The target was a cupin 2 conserved barrel domain-containing protein from an uncultured archaeon; cupins are built around a small β-barrel. The binder was a 69-residue minibinder. Every structure and every binding outcome described here was computed from predicted complexes, and none was measured.

Target sequence: MVVKNVEKVWGREEWLVNEPEYCAKYLYVNQGACCSMHCHPRKKETFCWVKGDLTVEIDRIPYALTKGIEPLTIMPGINHQFYGKGEENVILEVSTHHEDSDVVRLNESKSG

Starting binder sequence: QNLSSDERLLRAARAFMKMEEIVDRKPEGEKPTEDEIREAAEELYKDGVFKSVEEIERLIEAVAEVKNR

Computed backbone of the complex, before any changes:
């Protein structure tokens, strides 16, 4: 059962679970949209490709997130930003526990 | 059992990707059966990440619900 649905400037999130031990979300990223460049002081997360064509910048290095690419792991404190290139882009984020206060943003998200 | 937090997260990610695969194998609009869900959950439980088979069953059902909306 989906726990939460969150609208974003770049698209939306659907949360499957947020437990002390793990959190899983679907991130729907509009074409040409991106989240802010940001980090999470406490959360460790892994981005798994589901659909589309994305770029994920991690610690200033761009990585492709497309079919067949291994999941991308982002350690606490590491700045990152995803960008949607395909018409419809979906990331499965699996992470440690999510808290809204656990974020430091360097800039703002952009719509497609 | 004695998994680092890094290894636990990686196993969790692989488990959710497997749940994706199980659901995606079904024809459009079709959900896995209760037996398929139970069998998959029992296999995934062996990873040591999740608290119970029933929790995994609920997660597979949630994945199916999202993908069939």
């Amino acid at each position: 059962m989906v726990v939460k649905n969150v609208e974003k400037v770049w698209g939306r999130e659907e949360w499957l679970v947020n437990e002390p031990e793990y959190c899983a979300k679907y991130l729907y990223v509009n074409q040409g949209a991106c989240c802010s460049m940001h980090c999470h002081p406490r959360k460790k997360e892994t981005f798994c490709w589901v659909k589309g064509d994305l770029t994920v910048e991690i610690d200033r290095i761009p990585y492709a997130l497309t079919k067949g690419i291994e999941p991308l792991t982002i350690m606490p404190g590491i700045n990152h930003q995803f960008y949607g290139k395909g018409e419809e882009n979906v990331i499965l984020e699996v992470s440690t526990h999510h808290e809204d206060s656990d974020v430091v943003r360097l800039n703002e998200s952009k719509s497609g | 059992q004695n998994l680092s937090s890094d290894e636990r997260l990686l196993r969790a990610a692989r488990a959710f990707m497997k749940m994706e695969e199980i659901v995606d194998r079904k024809p459009e609009g079709e959900k896995p059966t209760e037996d398929e869900i139970r069998e998959a959950a029992e296999e995934l439980y062996k990873d040591g990440v999740f608290k119970s088979v029933e929790e995994i069953e609920r997660l597979i059902e949630a994945v199916a619900e999202v993908k069939n909306r």

The site lay mainly on the target's strands. Its centre was largely nonpolar, with L16, V17, A24, V50, L92 and V94, and the tyrosines Y22 and Y26 added aromatic surface that could also hydrogen-bond. Charged residues stood around it: E14, E19, E21, K44, E45 and E70. The starting binder covered this surface with helix 1 and helix 3. From helix 1, L9, F16 and M17 supplied nonpolar contacts, while E20 hydrogen-bonded to Y26. From helix 3, L59 met V17, E55 hydrogen-bonded to Y22, and V66 lay against Y26. Salt bridges joined D6 to K44, K51 to E21 and R69 to E14.

### Step 1: E7D + F50M

This pair, in two binder loops, is predicted to bind better than the starting design, and became the baseline. Residue 7 had no steady target contact as glutamate or as aspartate. Residue 50 touched the target's Y22 both as phenylalanine and as methionine. The contacts therefore do not explain the gain, nor do they show which mutation produced it.

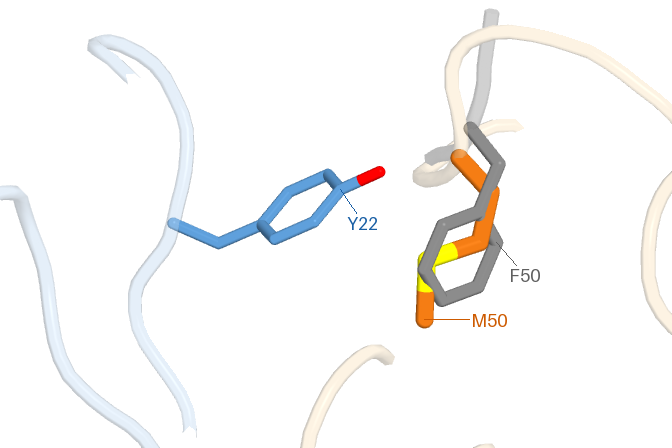
F50M beside target residue Y22, with the old side chain in gray, the new one in orange and the target in blue. Throughout, dashed lines are the polar contacts of just the one model drawn; some don't hold up in repeat predictions, and the text doesn't count them.

### Step 2: M50F + E65I

Returning residue 50 to phenylalanine, together with E65I on helix 3, is predicted to make little difference, and the baseline was kept. F50 still met Y22, and I65 brushed the target's M1 much as E65 had. L59 lost its contact with L16, without a clear predicted cost. Flexible methionine and aromatic phenylalanine are both nonpolar, which may be why Y22 accommodated either.

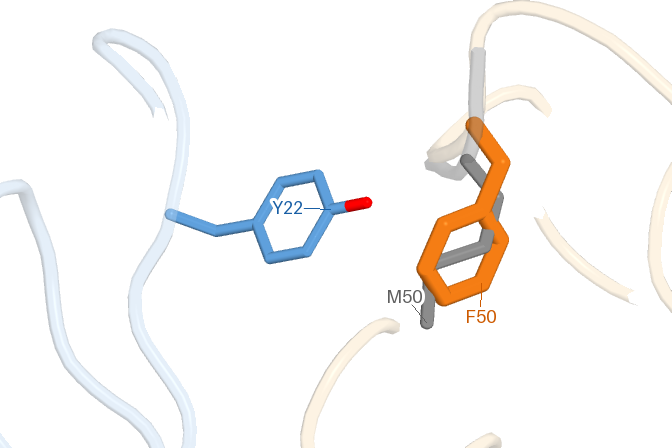
M50F beside target residue Y22.

### Step 3: D7E + F16I

This combination is a far poorer predicted binder than the baseline, which was retained. D7E left the loop position without a steady contact. On helix 1, F16 had covered the target's L16, A24 and V94, whereas I16 reached only L92. Isoleucine is smaller and lacks the aromatic ring, so it probably filled this nonpolar patch less well. The share due to D7E remains unknown.

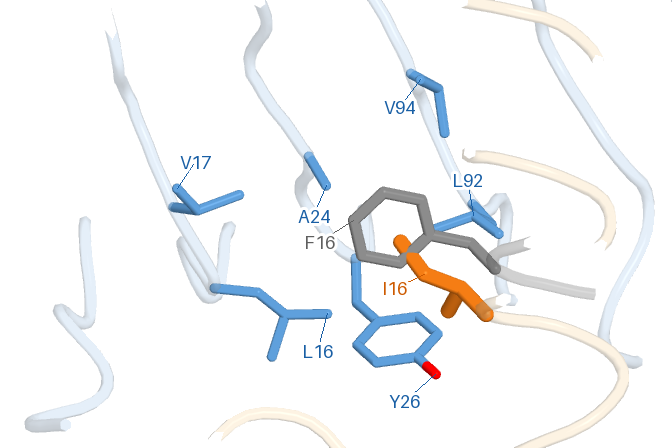
F16I among target residues L16, A24, L92 and V94.

### Step 4: L59M + E61D

The two helix 3 mutations are predicted to weaken binding, so neither was carried forward. L59 had lain against the target's L16 and V17; M59 kept only V17. Residue 61 had no steady contact in either form. F16 gained contact with Y22, but this did not offset the predicted loss. Methionine is also nonpolar, so the reduced coverage of L16 is a likelier reason than any change in polarity.

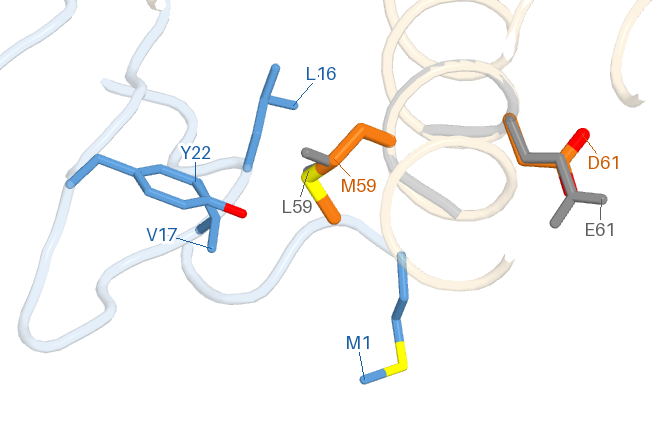
L59M and E61D near target residues L16, V17 and Y22.

### Step 5: R14L + V66T

Together, R14L on helix 1 and V66T on helix 3 are predicted to be damaging, and the baseline stood. R14 had lightly touched the target's E70, a contact absent with leucine. T66 stayed against Y26 and gained a hydrogen bond to E14, where V66 had made only nonpolar contact. Removing a positive charge near E70 may have contributed, but the two effects cannot be separated.

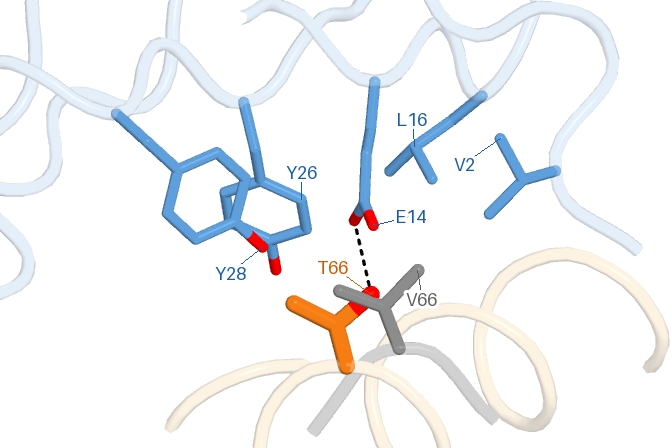
V66T near target residues E14 and Y26.

### Step 6: L9K + R14E

With both helix 1 mutations in place, binding is predicted to be much worse; the baseline did not change. L9 had covered K44, E45, V94 and S95 on the target. K9 hydrogen-bonded to T46 and touched K44 and T96, but lost V94. E14 made no steady contact. Charge offers a plausible reason: K9 sat beside the like-charged K44, while R14E put a negative charge near E70.

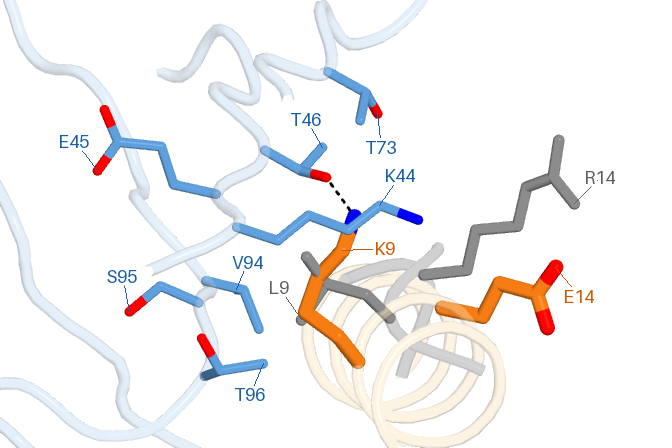
L9K and R14E, with target residues K44, T46, V94 and T96 among those drawn.

### Step 7: E55M + E61I

This helix 3 pair is a poorer predicted binder, and the baseline was left alone. E55 had hydrogen-bonded to the target's Y22 while sitting close to the like-charged E19. M55 removed that repulsion and rested against E19, but lost the hydrogen bond. Residue 61 still had no steady contact. The lost polar interaction with Y22 may have mattered more than the relief of like charge.

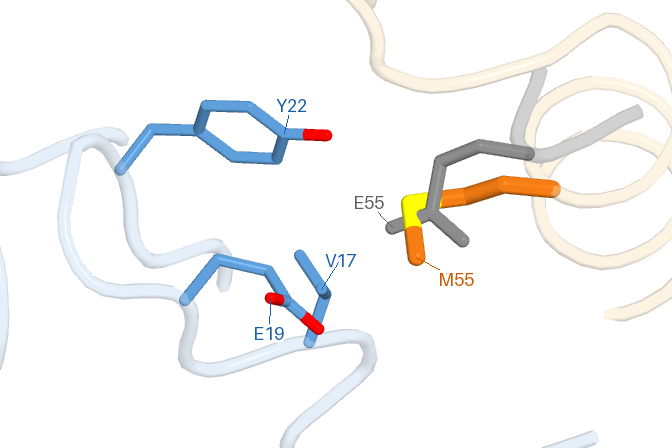
E55M near target residues E19 and Y22.

### Step 8: L9Y + E20K

Combining these two helix 1 mutations is predicted to bring a loss, so the baseline remained in use. Y9 kept all of L9's contacts, added T96, and hydrogen-bonded to both the backbone and the side chain of T46. K20, however, kept V50 and lost Y26 entirely, including E20's hydrogen bond. F16 also lost L16, and L59 lost V17. The disrupted contacts at Y26 and in the nonpolar centre may have outweighed what Y9 gained.

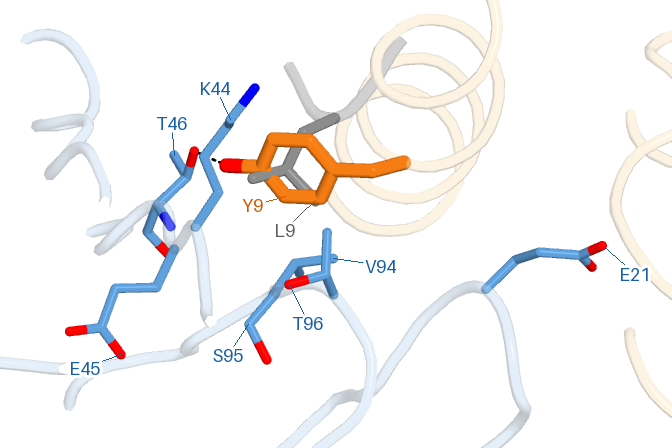
L9Y near target residues K44, E45, T46, V94 and T96.

### Step 9: L3M + R58F

L3M, in the N-terminal loop, and R58F, on helix 3, are together predicted to reduce binding, and were not kept. Residue 3 had no steady target contact before or after. R58 had only grazed the target's M1, whereas F58 lay firmly against it. E61 also gained M1, and E55 gained further contact with Y22. These contacts increased while predicted binding fell, so they do not explain the result.

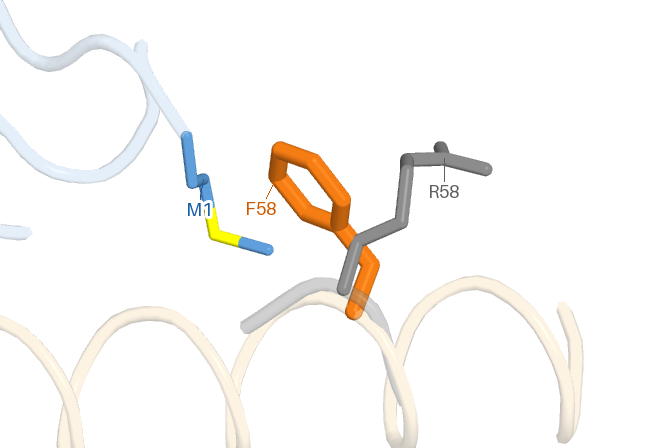
R58F beside target residue M1.

### Step 10: L3W + E65H

L3W in the loop and E65H on helix 3 are jointly predicted to be tolerated, with no clear change, and the baseline was kept. W3 grazed the target's T73, which L3 had not reached. H65 lost E65's slight contact with M1. Elsewhere V66 gained V3, while L59 lost L16. These small gains and losses may have balanced, though the contacts cannot establish it.

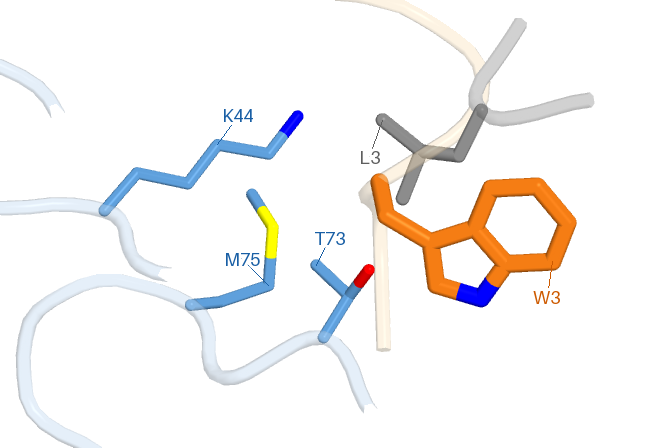
L3W near target residues K44, T73 and M75.

### Step 11: E20L + L59W

Predicted binding is far worse with this pair, and the baseline carried on unchanged. On helix 1, L20 still touched the target's Y26 and V50 and added L92, but it could not replace E20's hydrogen bond to Y26. On helix 3, W59 kept V17 and lost L16. Losing a polar partner for Y26 is a likely contributor, although the bulkier residue at 59 may also have done harm.

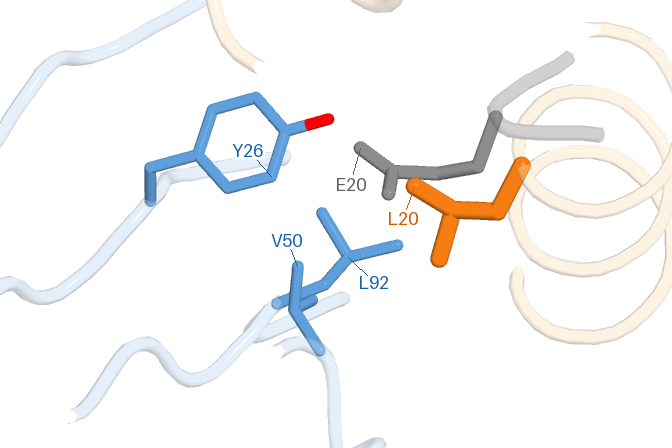
E20L near target residues Y26, V50 and L92.

### Step 12: E20M + V63G

These mutations, on helices 1 and 3, are predicted to be severely damaging, and the baseline was retained. M20 touched the target's V50 and L92 but lost Y26 and the hydrogen bond with it. G63 kept only a faint contact with Y26, where V63 had also brushed L16. As with leucine, a nonpolar side chain at position 20 gave Y26 no polar partner. Glycine's lack of a side chain may have added to the loss.

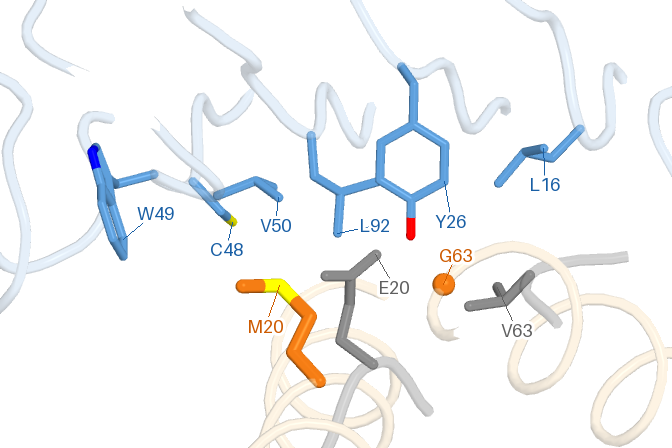
E20M and V63G, with target residues L16, Y26, V50 and L92 among those drawn.

### Step 13: D7W + V63Y

Placing W7 in the loop and Y63 on helix 3 yields a far poorer predicted binder, and the baseline was not replaced. D7 had no steady contact, and V63 had only light ones with the target's L16 and Y26. The modelled complex was too uncertain for the new contacts to be read. Two much larger side chains may have been hard to accommodate, but nothing here shows which was responsible.

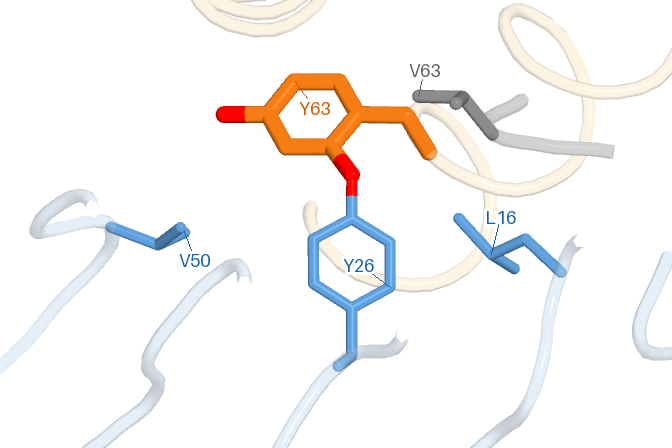
V63Y near target residues L16, Y26 and V50.

### Step 14: L10A + F16L

The two helix 1 mutations carry a predicted loss, leaving the baseline as before. Residue 10 had no steady contact in either form. L16 of the binder still met the target's A24 and V94, but not the target's own L16, which F16 had covered. Like isoleucine, leucine is smaller than phenylalanine and not aromatic, which may account for the poorer coverage. Any effect of L10A is unresolved.

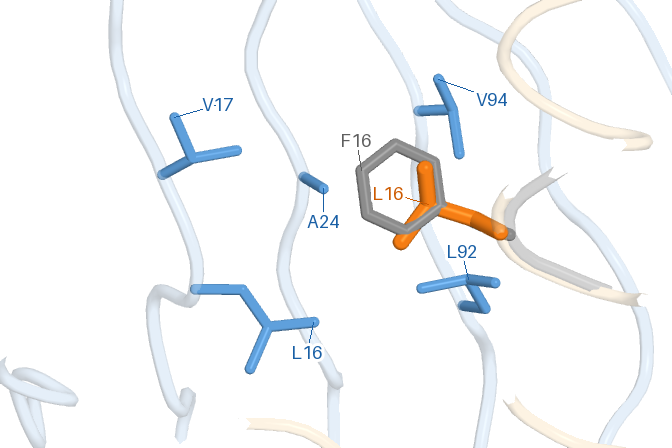
F16L among target residues L16, A24 and V94.

### Step 15: R58D + L59K

Both helix 3 mutations together are predicted to bind much worse, and neither entered the baseline. D58 only grazed the target's M1, as R58 had. K59 touched M1 and V17 but lost the L16 contact made by L59. F16 gained Y22. A charged lysine is poorly suited to the nonpolar surface around L16 and V17, which probably contributed to the loss.

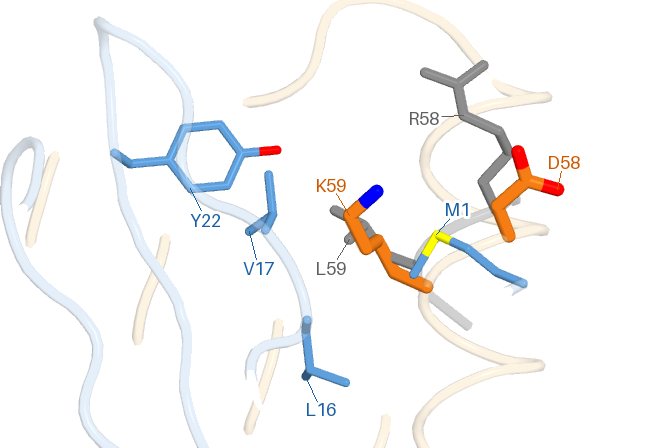
R58D and L59K near target residues M1, L16 and V17.

### Step 16: E20S + E65I

This pairing is predicted to be strongly damaging, so the baseline was unchanged. S20, on helix 1, only grazed the target's Y26; the hydrogen bond and the V50 contact were both gone. I65, on helix 3, had no steady contact. Serine is polar but shorter than glutamate, so polarity without reach may not have sufficed. E65I had also been present in step 2, where predicted binding barely moved, which makes E20S the likelier cause.

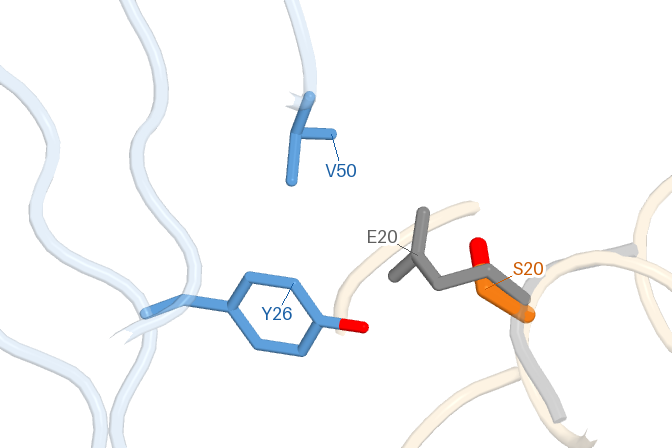
E20S near target residues Y26 and V50.

### Step 17: M17Q + N68A

With M17Q on helix 1 and N68A on helix 3, the design is predicted to bind better, and it became the new baseline. Q17 still touched the target's C48, as M17 had, and residue 68 had no steady contact in either form. Elsewhere, the backbone of K51 gained a hydrogen bond to Y22 and E55 gained further contact with Y22, while E20 lost V50. The added contacts at Y22 may have helped, but neither mutation can be credited separately.

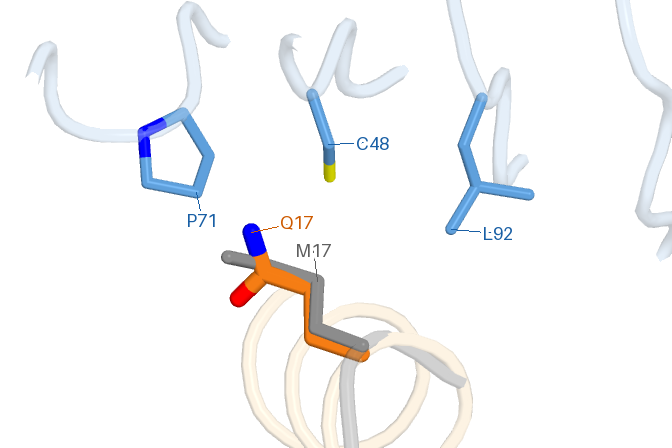
M17Q near target residues C48, P71 and L92.

### Step 18: L3V + A12V

L3V in the loop and A12V on helix 1 are together predicted to be advantageous, and both were taken into the baseline. V3 rested against the target's T73, where L3 had no steady contact. V12 lay against Y22 and V94, while A12 had only brushed V94. V66 also gained E14. Valine's larger nonpolar side chain at position 12 plausibly improved coverage, though the contribution of L3V was not isolated.

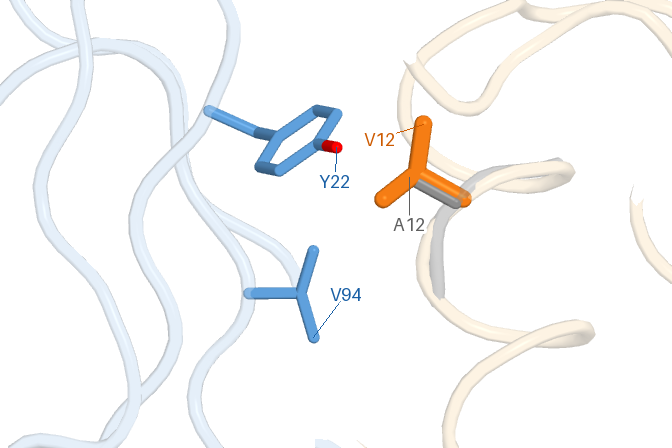
A12V near target residues Y22 and V94.

### The final design

The step 18 design was the best overall, and is predicted to bind far better than the starting binder. It carried L3V, E7D, A12V, M17Q, F50M and N68A.

Final binder sequence: QNVSSDDRLLRVARAFQKMEEIVDRKPEGEKPTEDEIREAAEELYKDGVMKSVEEIERLIEAVAEVKAR

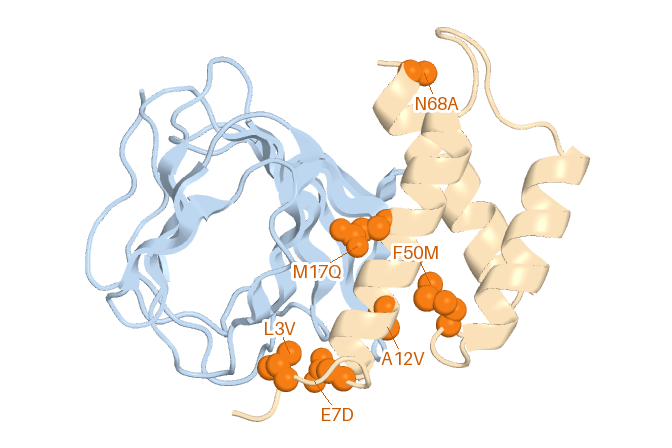
The whole final complex, with the target in pale blue, the binder in pale orange and the side chains that differ from the start as orange spheres.

### What this target wants from a binder

The predictions favor a nonpolar core bordered by well-placed polar groups. F16 belongs over L16, A24 and V94: both smaller aliphatic replacements accompanied predicted losses. L59 suits L16 and V17, where methionine, tryptophan and lysine all did worse. L9 is favored near V94, although tyrosine there was tested only alongside E20K. Valine at position 12 looks useful against Y22 and V94.

E20 is the clearest polar requirement. Lysine, leucine, methionine and serine all accompanied predicted losses, and all lost the hydrogen bond to Y26. E55 appears to play a similar role at Y22, on the evidence of one paired test. Position 50 accepted methionine or phenylalanine against Y22, and glutamine at 17 was compatible with improvement.

At the rim, opposite charges suit the target: in the final model D7 paired with K44, R14 with E70, K51 with E19 and R69 with E14. The predictions advise against giving up the E20 hydrogen bond for nonpolar contact, shrinking F16, or placing charge at position 59. They also advise against judging a mutation by its number of contacts alone. Because every step combined two mutations, these remain inferences about positions rather than isolated effects.